Researcher: A phenylalanine near the end of the target chain stands out at this site, presenting its ring from a helix among methionine and leucine side chains. The target is a hemerythrin HHE cation binding domain-containing protein from Oxalobacteraceae.

Its sequence is: MASIHHPNARRPRDAFAESPIKTLRRDHDLIRKLADKYLNGHSLDVRRQAAIQLVQAIHTHSRLEEAVFYPGVRKIEPNLVAHFEEEHLNVDDMLAALQGMHIDERRADMLMRDMIQSTLAHIREEEEELFPMLELAQLDLSAVALEMQVFEANLVHMQAQFGKLGVRH

The starting minibinder, 86 residues long, is: RKKKSAAEIAEEFADILSEYFPISDDFDKLLSDMAEALEKNEGSFEGYKEVKKRARSYYRKHGLSETDFQLFKMFVWQMFVFIVRR

Modelled complex:
Amino acid sequence: MASIHHPNARRPRDAFAESPIKTLRRDHDLIRKLADKYLNGHSLDVRRQAAIQLVQAIHTHSRLEEAVFYPGVRKIEPNLVAHFEEEHLNVDDMLAALQGMHIDERRADMLMRDMIQSTLAHIREEEEELFPMLELAQLDLSAVALEMQVFEANLVHMQAQFGKLGVRH
Amino acid sequence: RKKKSAAEIAEEFADILSEYFPISDDFDKLLSDMAEALEKNEGSFEGYKEVKKRARSYYRKHGLSETDFQLFKMFVWQMFVFIVRR
Repeated sequence: MASIHHPNARRPRDAFAESPIKTLRRDHDLIRKLADKYLNGHSLDVRRQAAIQLVQAIHTHSRLEEAVFYPGVRKIEPNLVAHFEEEHLNVDDMLAALQGMHIDERRADMLMRDMIQSTLAHIREEEEELFPMLELAQLDLSAVALEMQVFEANLVHMQAQFGKLGVRH
Repeated sequence: RKKKSAAEIAEEFADILSEYFPISDDFDKLLSDMAEALEKNEGSFEGYKEVKKRARSYYRKHGLSETDFQLFKMFVWQMFVFIVRR
């Protein structure tokens, strides 16, 4: 523990940690934005870049939820969390199948649209069903918030390292 | 354009992964076996499923946390993407 830490007695310790729900809503907003960019893109280049970014954003977001968020809130609604984990399995399979397809193929576009529909429906269920139950339960999520920040930082750093491998060819 | 082999990709991924996890004596073999499985299956979805299974077995063998497994799953995903796209 930092010996130089001087706690502000009037400031909650988790005041700087973004709430888990706010973190997930930010990820959801990015996913919605990228999905819209794919669906409304007028050129192959725009659609290709949106698809690459969208697939990666969904995959990393799902890892954060499965590693930290879902375990941290499972006791509140274990059956609902299990349902969301099953939806992740289905979306993960679609993401993997897309990797083997050329993006300008009709079957890739059809699968992209199916994946987007499933992901957006999943996100909507989380926001409309799970998040309100967490607020109602007044669950202290401060430890979850900190753990999510650490995990997300690791994912972002790892993605940057992988990006260097792809660029250097 | 020169295409990296699955073995070259596995070695580069091992270097990156060592910064995030404890690495055991059988780690390089794991990554080589996974890259070989993906190459033999030409980067198919079935190859990815095989690689995920090997990753789960490795983490069970070494008693690593679910958090570590999810980070390792990201590595597996990226290796799959690189092999498919090389």

How do they meet?

Modeller: All the structures and outcomes here are computed predictions, not measurements, and real binding may differ. That ring is target Phe162, touched by binder Phe13 and Ile16 from helix 1 and Phe75 and Gln78 from helix 4. Helix 4 also runs past target His59, Arg63 and Gln99, while binder helix 3 rests against target Asp93 and Ala96. Each variant is compared with the reference, meaning the best design so far, and every swap is in the binder.

Researcher: What does Trp77Tyr do in helix 4?

Modeller: It underperforms the starting design in silico. Tryptophan lies against target Val55, His59, Leu95, Ala96 and Gln99 and hydrogen-bonds to Gln56. Tyrosine keeps only His59 and Gln99, and its new hydrogen bond to Gln99 apparently cannot make up for the lost nonpolar contact.

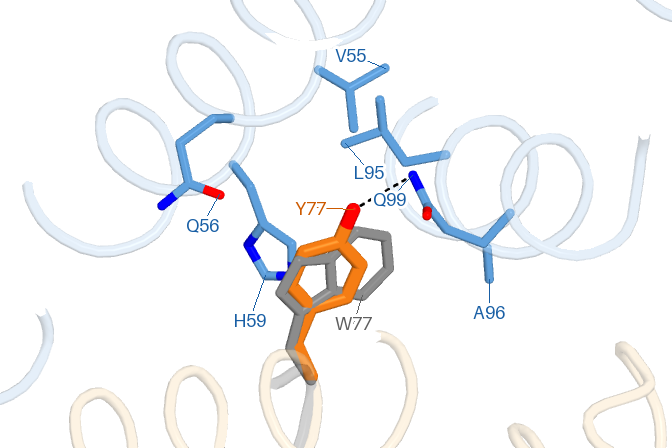
Trp77Tyr, with the old side chain gray, the new one orange, and target residues including Val55, His59 and Gln99 blue. The close-ups each come from a single predicted structure, whose polar contacts are dashed; a bond that most other predictions lack is treated as absent in the text.

Researcher: And Lys73Asp with Trp77Val, on the same helix?

Modeller: That variant underperforms by a wide margin in silico. Lys73 pairs with target Glu66 but sits near the positive Arg63. Aspartate instead forms a salt bridge with Arg63 and a hydrogen bond to target His59, while valine retains only His59 of the tryptophan's partners. Either swap could be responsible.

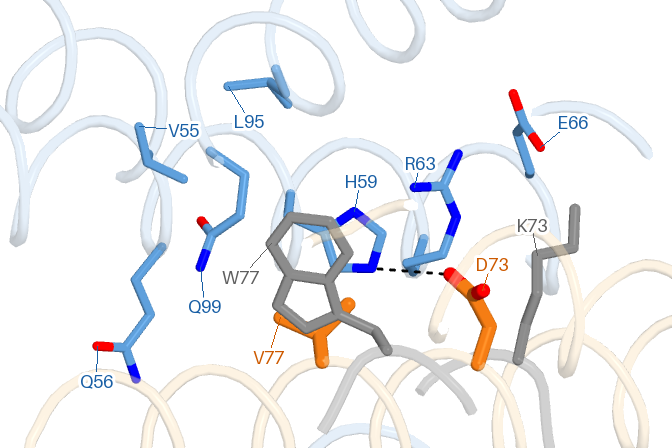
Trp77Val and Lys73Asp beside target His59, Arg63, Glu66 and Gln99.

Researcher: What about Trp77Ser alone?

Modeller: In silico, it underperforms. Serine touches and hydrogen-bonds to target His59 but is too short to reach Val55, Leu95 or Ala96. Again, a polar contact seems a poor substitute for covering that patch.

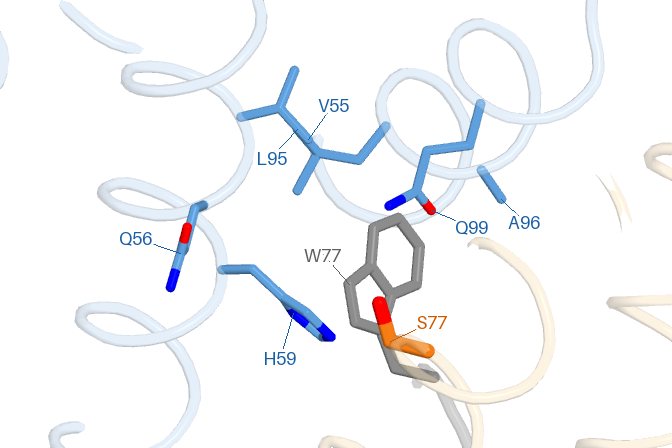
Trp77Ser with target Val55, His59, Leu95 and Ala96.

Researcher: How do Gln70Leu and Val81Lys fare together in helix 4?

Modeller: They underperform heavily in silico. In the reference, Gln70 hydrogen-bonds to target Arg63 and Val81 leans on target Gln99. The variant cannot be placed reliably on the target, so there are no new contacts to interpret.

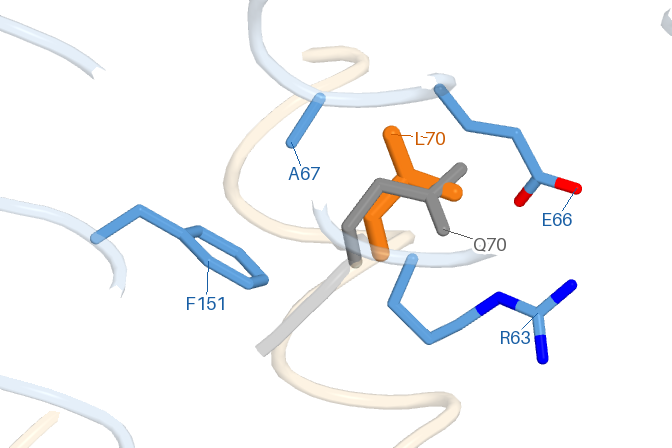
Gln70Leu with target Arg63, Glu66, Ala67 and Phe151.

Researcher: Suppose Tyr20Phe in helix 1 comes with Gln70Asn.

Modeller: This pair outperforms the start in silico and becomes the reference. Phe20 gives up tyrosine's hydrogen bonds to target His157 and the Met158 backbone, and rests against both residues. The shorter Asn70 keeps the hydrogen bond to target Arg63 and now nestles against it too. Neither swap can be credited separately.

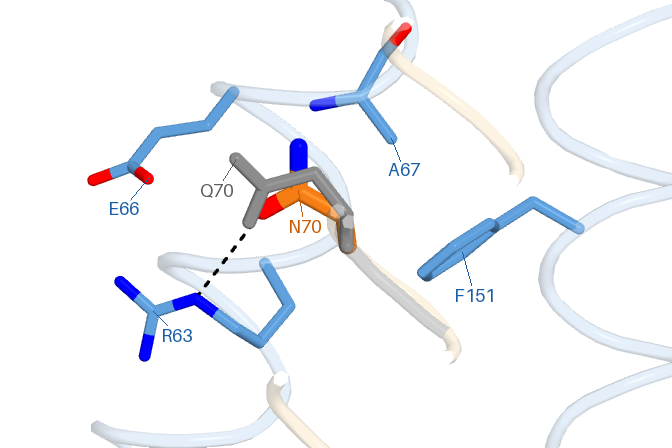
Gln70Asn beside target Arg63, Glu66, Ala67 and Phe151.

Researcher: On that background, what does Trp77Phe do?

Modeller: It roughly matches the reference in silico, so Trp77 stays. Phenylalanine reaches the same target residues, Val55, His59, Leu95, Ala96 and Gln99. Since tyrosine did not, the patch seems to suit a large ring with a nonpolar tip.

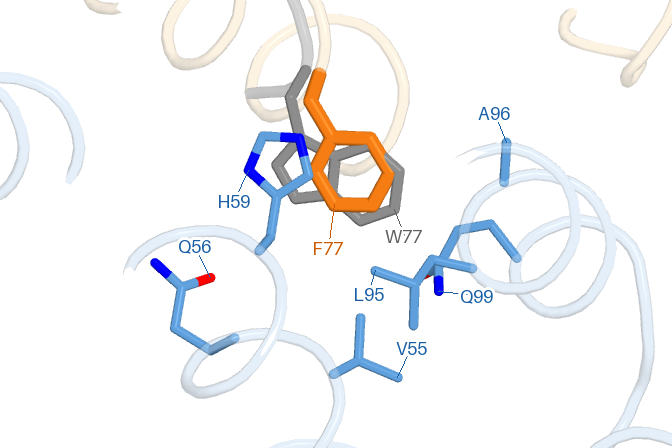
Trp77Phe among target Val55, His59, Leu95, Ala96 and Gln99.

Researcher: What of Lys73Ala with Val84Ile, near the end of helix 4?

Modeller: The variant falls far short, underperforming in silico. Isoleucine firms up valine's glancing contact with target Gln99, but alanine loses the salt bridge to target Glu66. Binder Lys52 also loses its bridge to target Asp93. The missing charge pairs are a plausible cause, though the swaps are not separated.

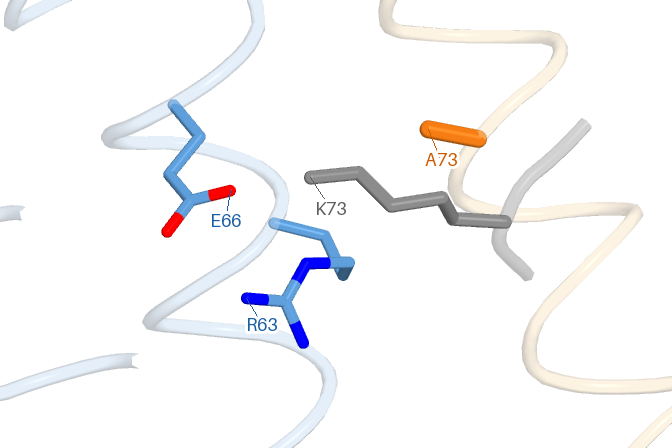
Lys73Ala with target Arg63 and Glu66.

Researcher: And Phe13Trp in helix 1 plus Lys52Trp in helix 3?

Modeller: Together they underperform greatly in silico. Trp13 meets target Phe162 and Leu165, just as phenylalanine does. Trp52 cannot form lysine's salt bridge to target Asp93 and finds no stable partner. That is the visible loss, but it need not be the cause.

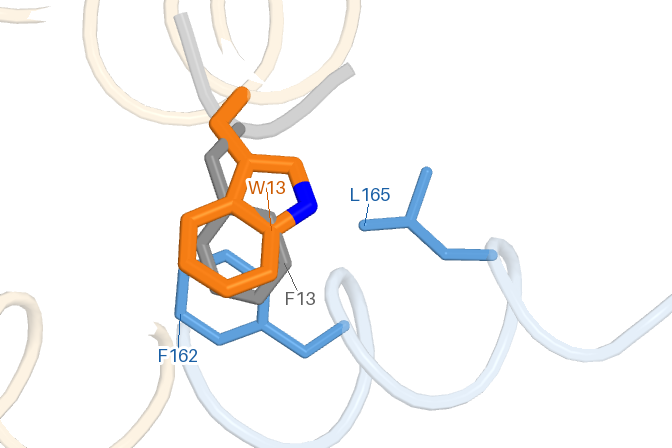
Phe13Trp next to target Phe162 and Leu165.

Researcher: How about Phe45Trp in helix 3 with Asn70Met?

Modeller: In silico, this underperforms by a long way. Trp45 keeps target Asp93 and Ala96 but lets go of Ala97. Methionine, lacking an amide, loses both the hydrogen bond and the packing with target Arg63. Position 70 may need a polar group, although the bulkier ring could also matter.

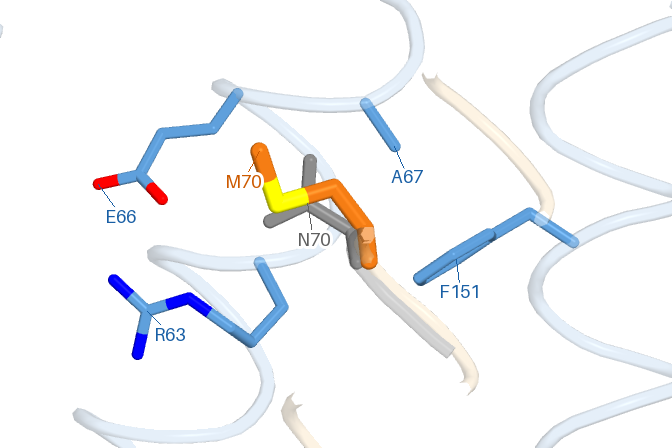
Asn70Met with target Arg63, Glu66, Ala67 and Phe151.

Researcher: What happens with Val84Tyr?

Modeller: It underperforms sharply in silico. Valine only grazes target Gln99, whereas tyrosine lies on target Gly100 and hydrogen-bonds to its backbone. That looks like a gain, so the contacts do not explain the result.

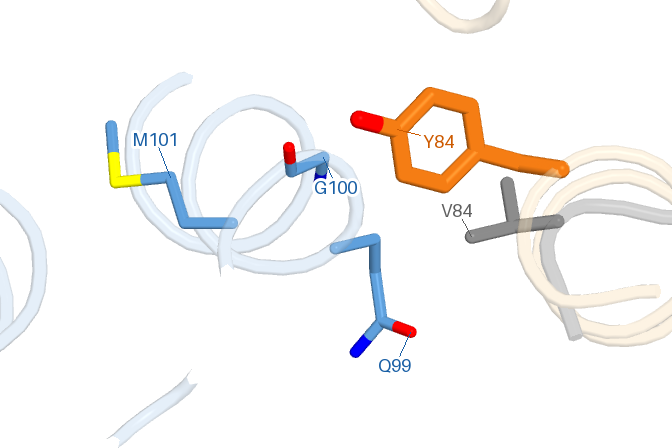
Val84Tyr near target Gln99, Gly100 and Met101.

Researcher: And next door, Arg85Phe?

Modeller: That also underperforms severely in silico. Arginine, at the end of helix 4, just brushes target Ile52 and Gln99. With phenylalanine the binder's placement is uncertain, which leaves the reason open.

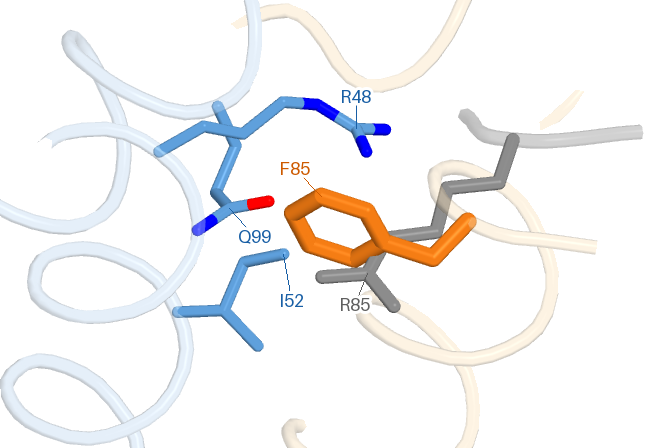
Arg85Phe with target Arg48, Ile52 and Gln99.

Researcher: What does Arg86Val do at the binder's tail?

Modeller: The swap underperforms in silico. Neither side chain holds a lasting contact with the target. Binder Asn70 stops packing against target Arg63, so the effect may be indirect.

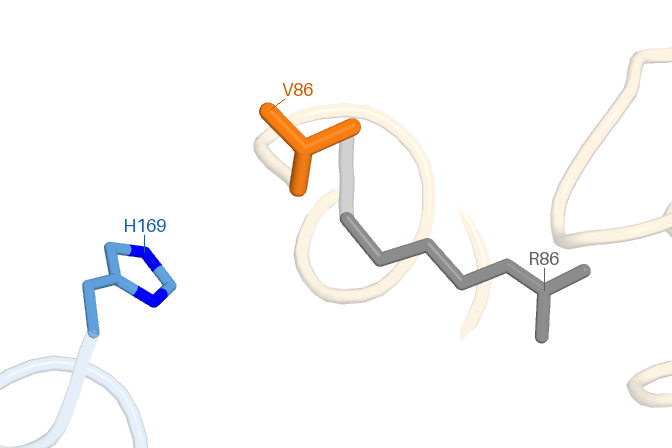
Arg86Val with target His169.

Researcher: Take Phe20Arg together with Gln78Tyr in helix 4.

Modeller: The combination underperforms in silico. Tyr78 keeps glutamine's contact with target Phe162 and adds a hydrogen bond to Gln159. Arg20, however, leaves target His157 and Met158 and merely skims Asn154. Losing the ring's packing may outweigh the gain, but the tyrosine could be costly too.

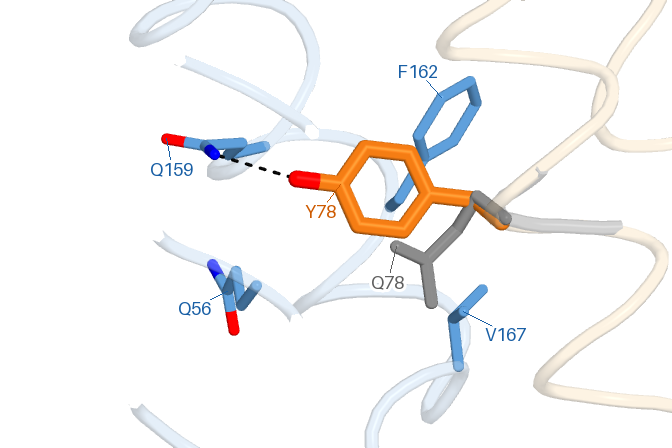
Gln78Tyr beside target Gln56, Gln159 and Phe162.

Researcher: And Gln78Trp by itself?

Modeller: It underperforms the reference in silico. Tryptophan adds target Met158 and Gln159 to the existing Phe162 contact, so lost packing is no explanation. Both aromatic variants here fare worse, which may mean the position suits a slimmer, polar side chain.

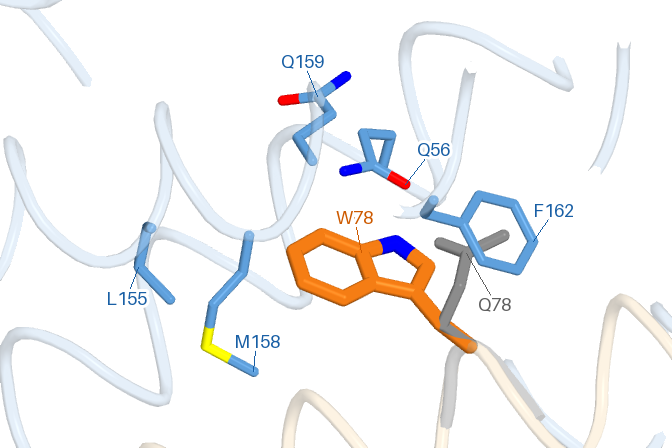
Gln78Trp among target Met158, Gln159 and Phe162.

Researcher: What does Phe13Trp do without the swap at position 52?

Modeller: Even alone, it underperforms by a large margin in silico. The ring still touches target Phe162 and Leu165, but binder Lys52 loses target Asp93 and binder Asn70 loses target Arg63. The extra bulk may shift how the binder sits, and could be enough to account for the earlier paired result.

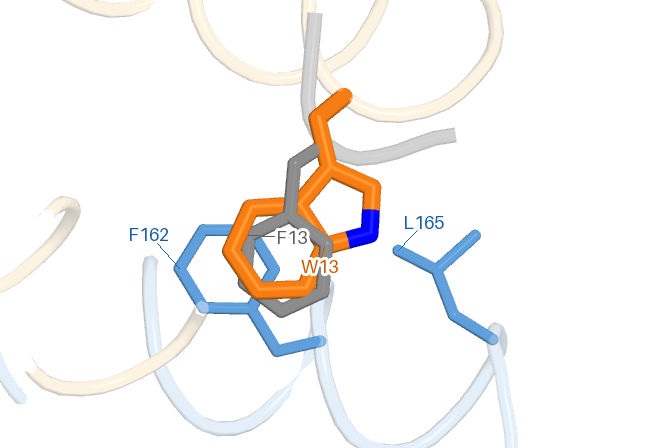
Phe13Trp with target Phe162 and Leu165.

Researcher: How does Phe45Leu compare?

Modeller: It outperforms the reference in silico and is carried forward. Leucine stays against target Asp93 and Ala97 while giving up Ala96, and binder Val84 now settles onto target Gln99. Perhaps the smaller side chain lets the neighbouring helix sit closer.

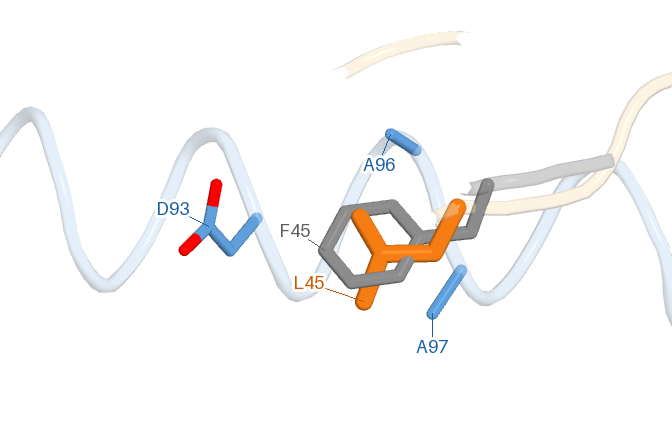
Phe45Leu beside target Asp93, Ala96 and Ala97.

Researcher: And Lys52Arg on the same helix?

Modeller: In silico, this variant outperforms the Leu45 design and replaces it as the reference. Arginine preserves the salt bridge to target Asp93 and also reaches Leu89, probably helped by its longer, flat-ended side chain. Binder Thr67, Leu71 and Met74 gain contacts with target Ala67, Leu155 and His59, respectively.

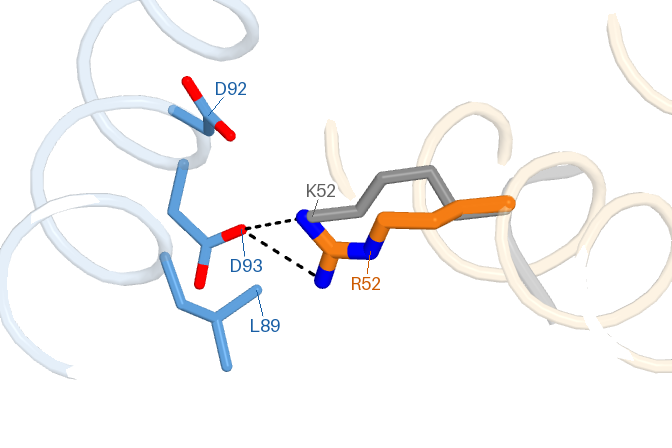
Lys52Arg with target Leu89, Asp92 and Asp93.

Researcher: What about Arg1Met at the binder's start, with Phe75Met in helix 4?

Modeller: The pair outperforms the reference in silico, and both swaps are kept. Met75 takes over the contact with target Phe162, where a flexible, sulfur-bearing chain may fit the ring more easily. Met1 lightly brushes target Arg168, whereas Arg1 has no settled partner, and binder Phe20 gains target Asn154. Either swap could supply the benefit.

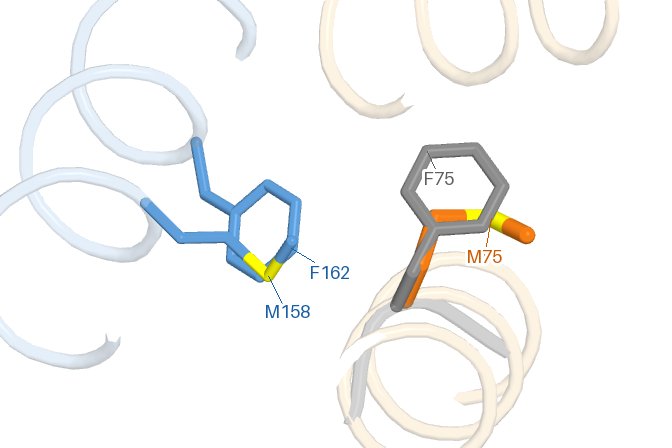
Phe75Met beside target Met158 and Phe162.

Researcher: Which design is best overall?

Modeller: That latest variant, carrying Arg1Met, Tyr20Phe, Phe45Leu, Lys52Arg, Gln70Asn and Phe75Met. It far outperforms the start in silico, and its interface is predicted with confidence.

Its sequence is: MKKKSAAEIAEEFADILSEFFPISDDFDKLLSDMAEALEKNEGSLEGYKEVRKRARSYYRKHGLSETDFNLFKMMVWQMFVFIVRR

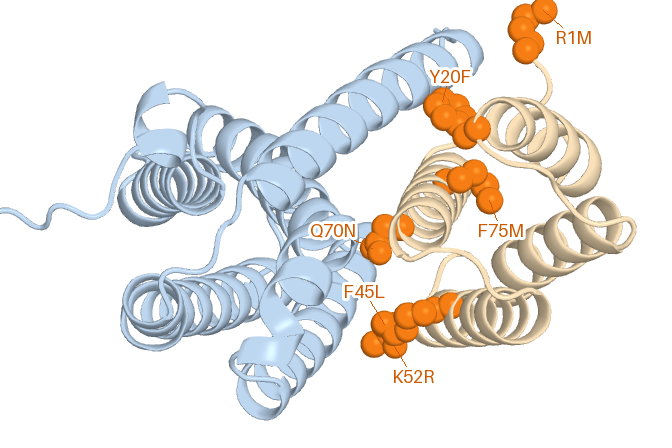
The whole final complex, with the target pale blue, the binder pale orange, and side chains that differ from the start as orange spheres.

Researcher: So what does this target want from a binder?

Modeller: The predictions favor nonpolar cover of the right size. Binder Phe13, Ile16 and Met75 gather around target Phe162, with binder Phe20, Leu71 and Met74 along target Met158. Binder position 77 does best with tryptophan or phenylalanine, spanning target Val55, His59, Leu95 and Ala96, while leucine is preferred to phenylalanine at position 45.

They also favor matched polar partners: arginine at binder position 52 for target Asp93 and, on the evidence of paired swaps only, asparagine at 70 for target Arg63 and lysine at 73 for target Glu66.

They disfavor tryptophan at binder positions 13 and 78, and tyrosine or a small residue at 77. The binder's tail is sensitive despite its sparse contacts, so tyrosine at 84, phenylalanine at 85 and valine at 86 are best avoided. In these predictions, modest swaps that preserve a side chain's character tend to do better than bulky rings added to the interface.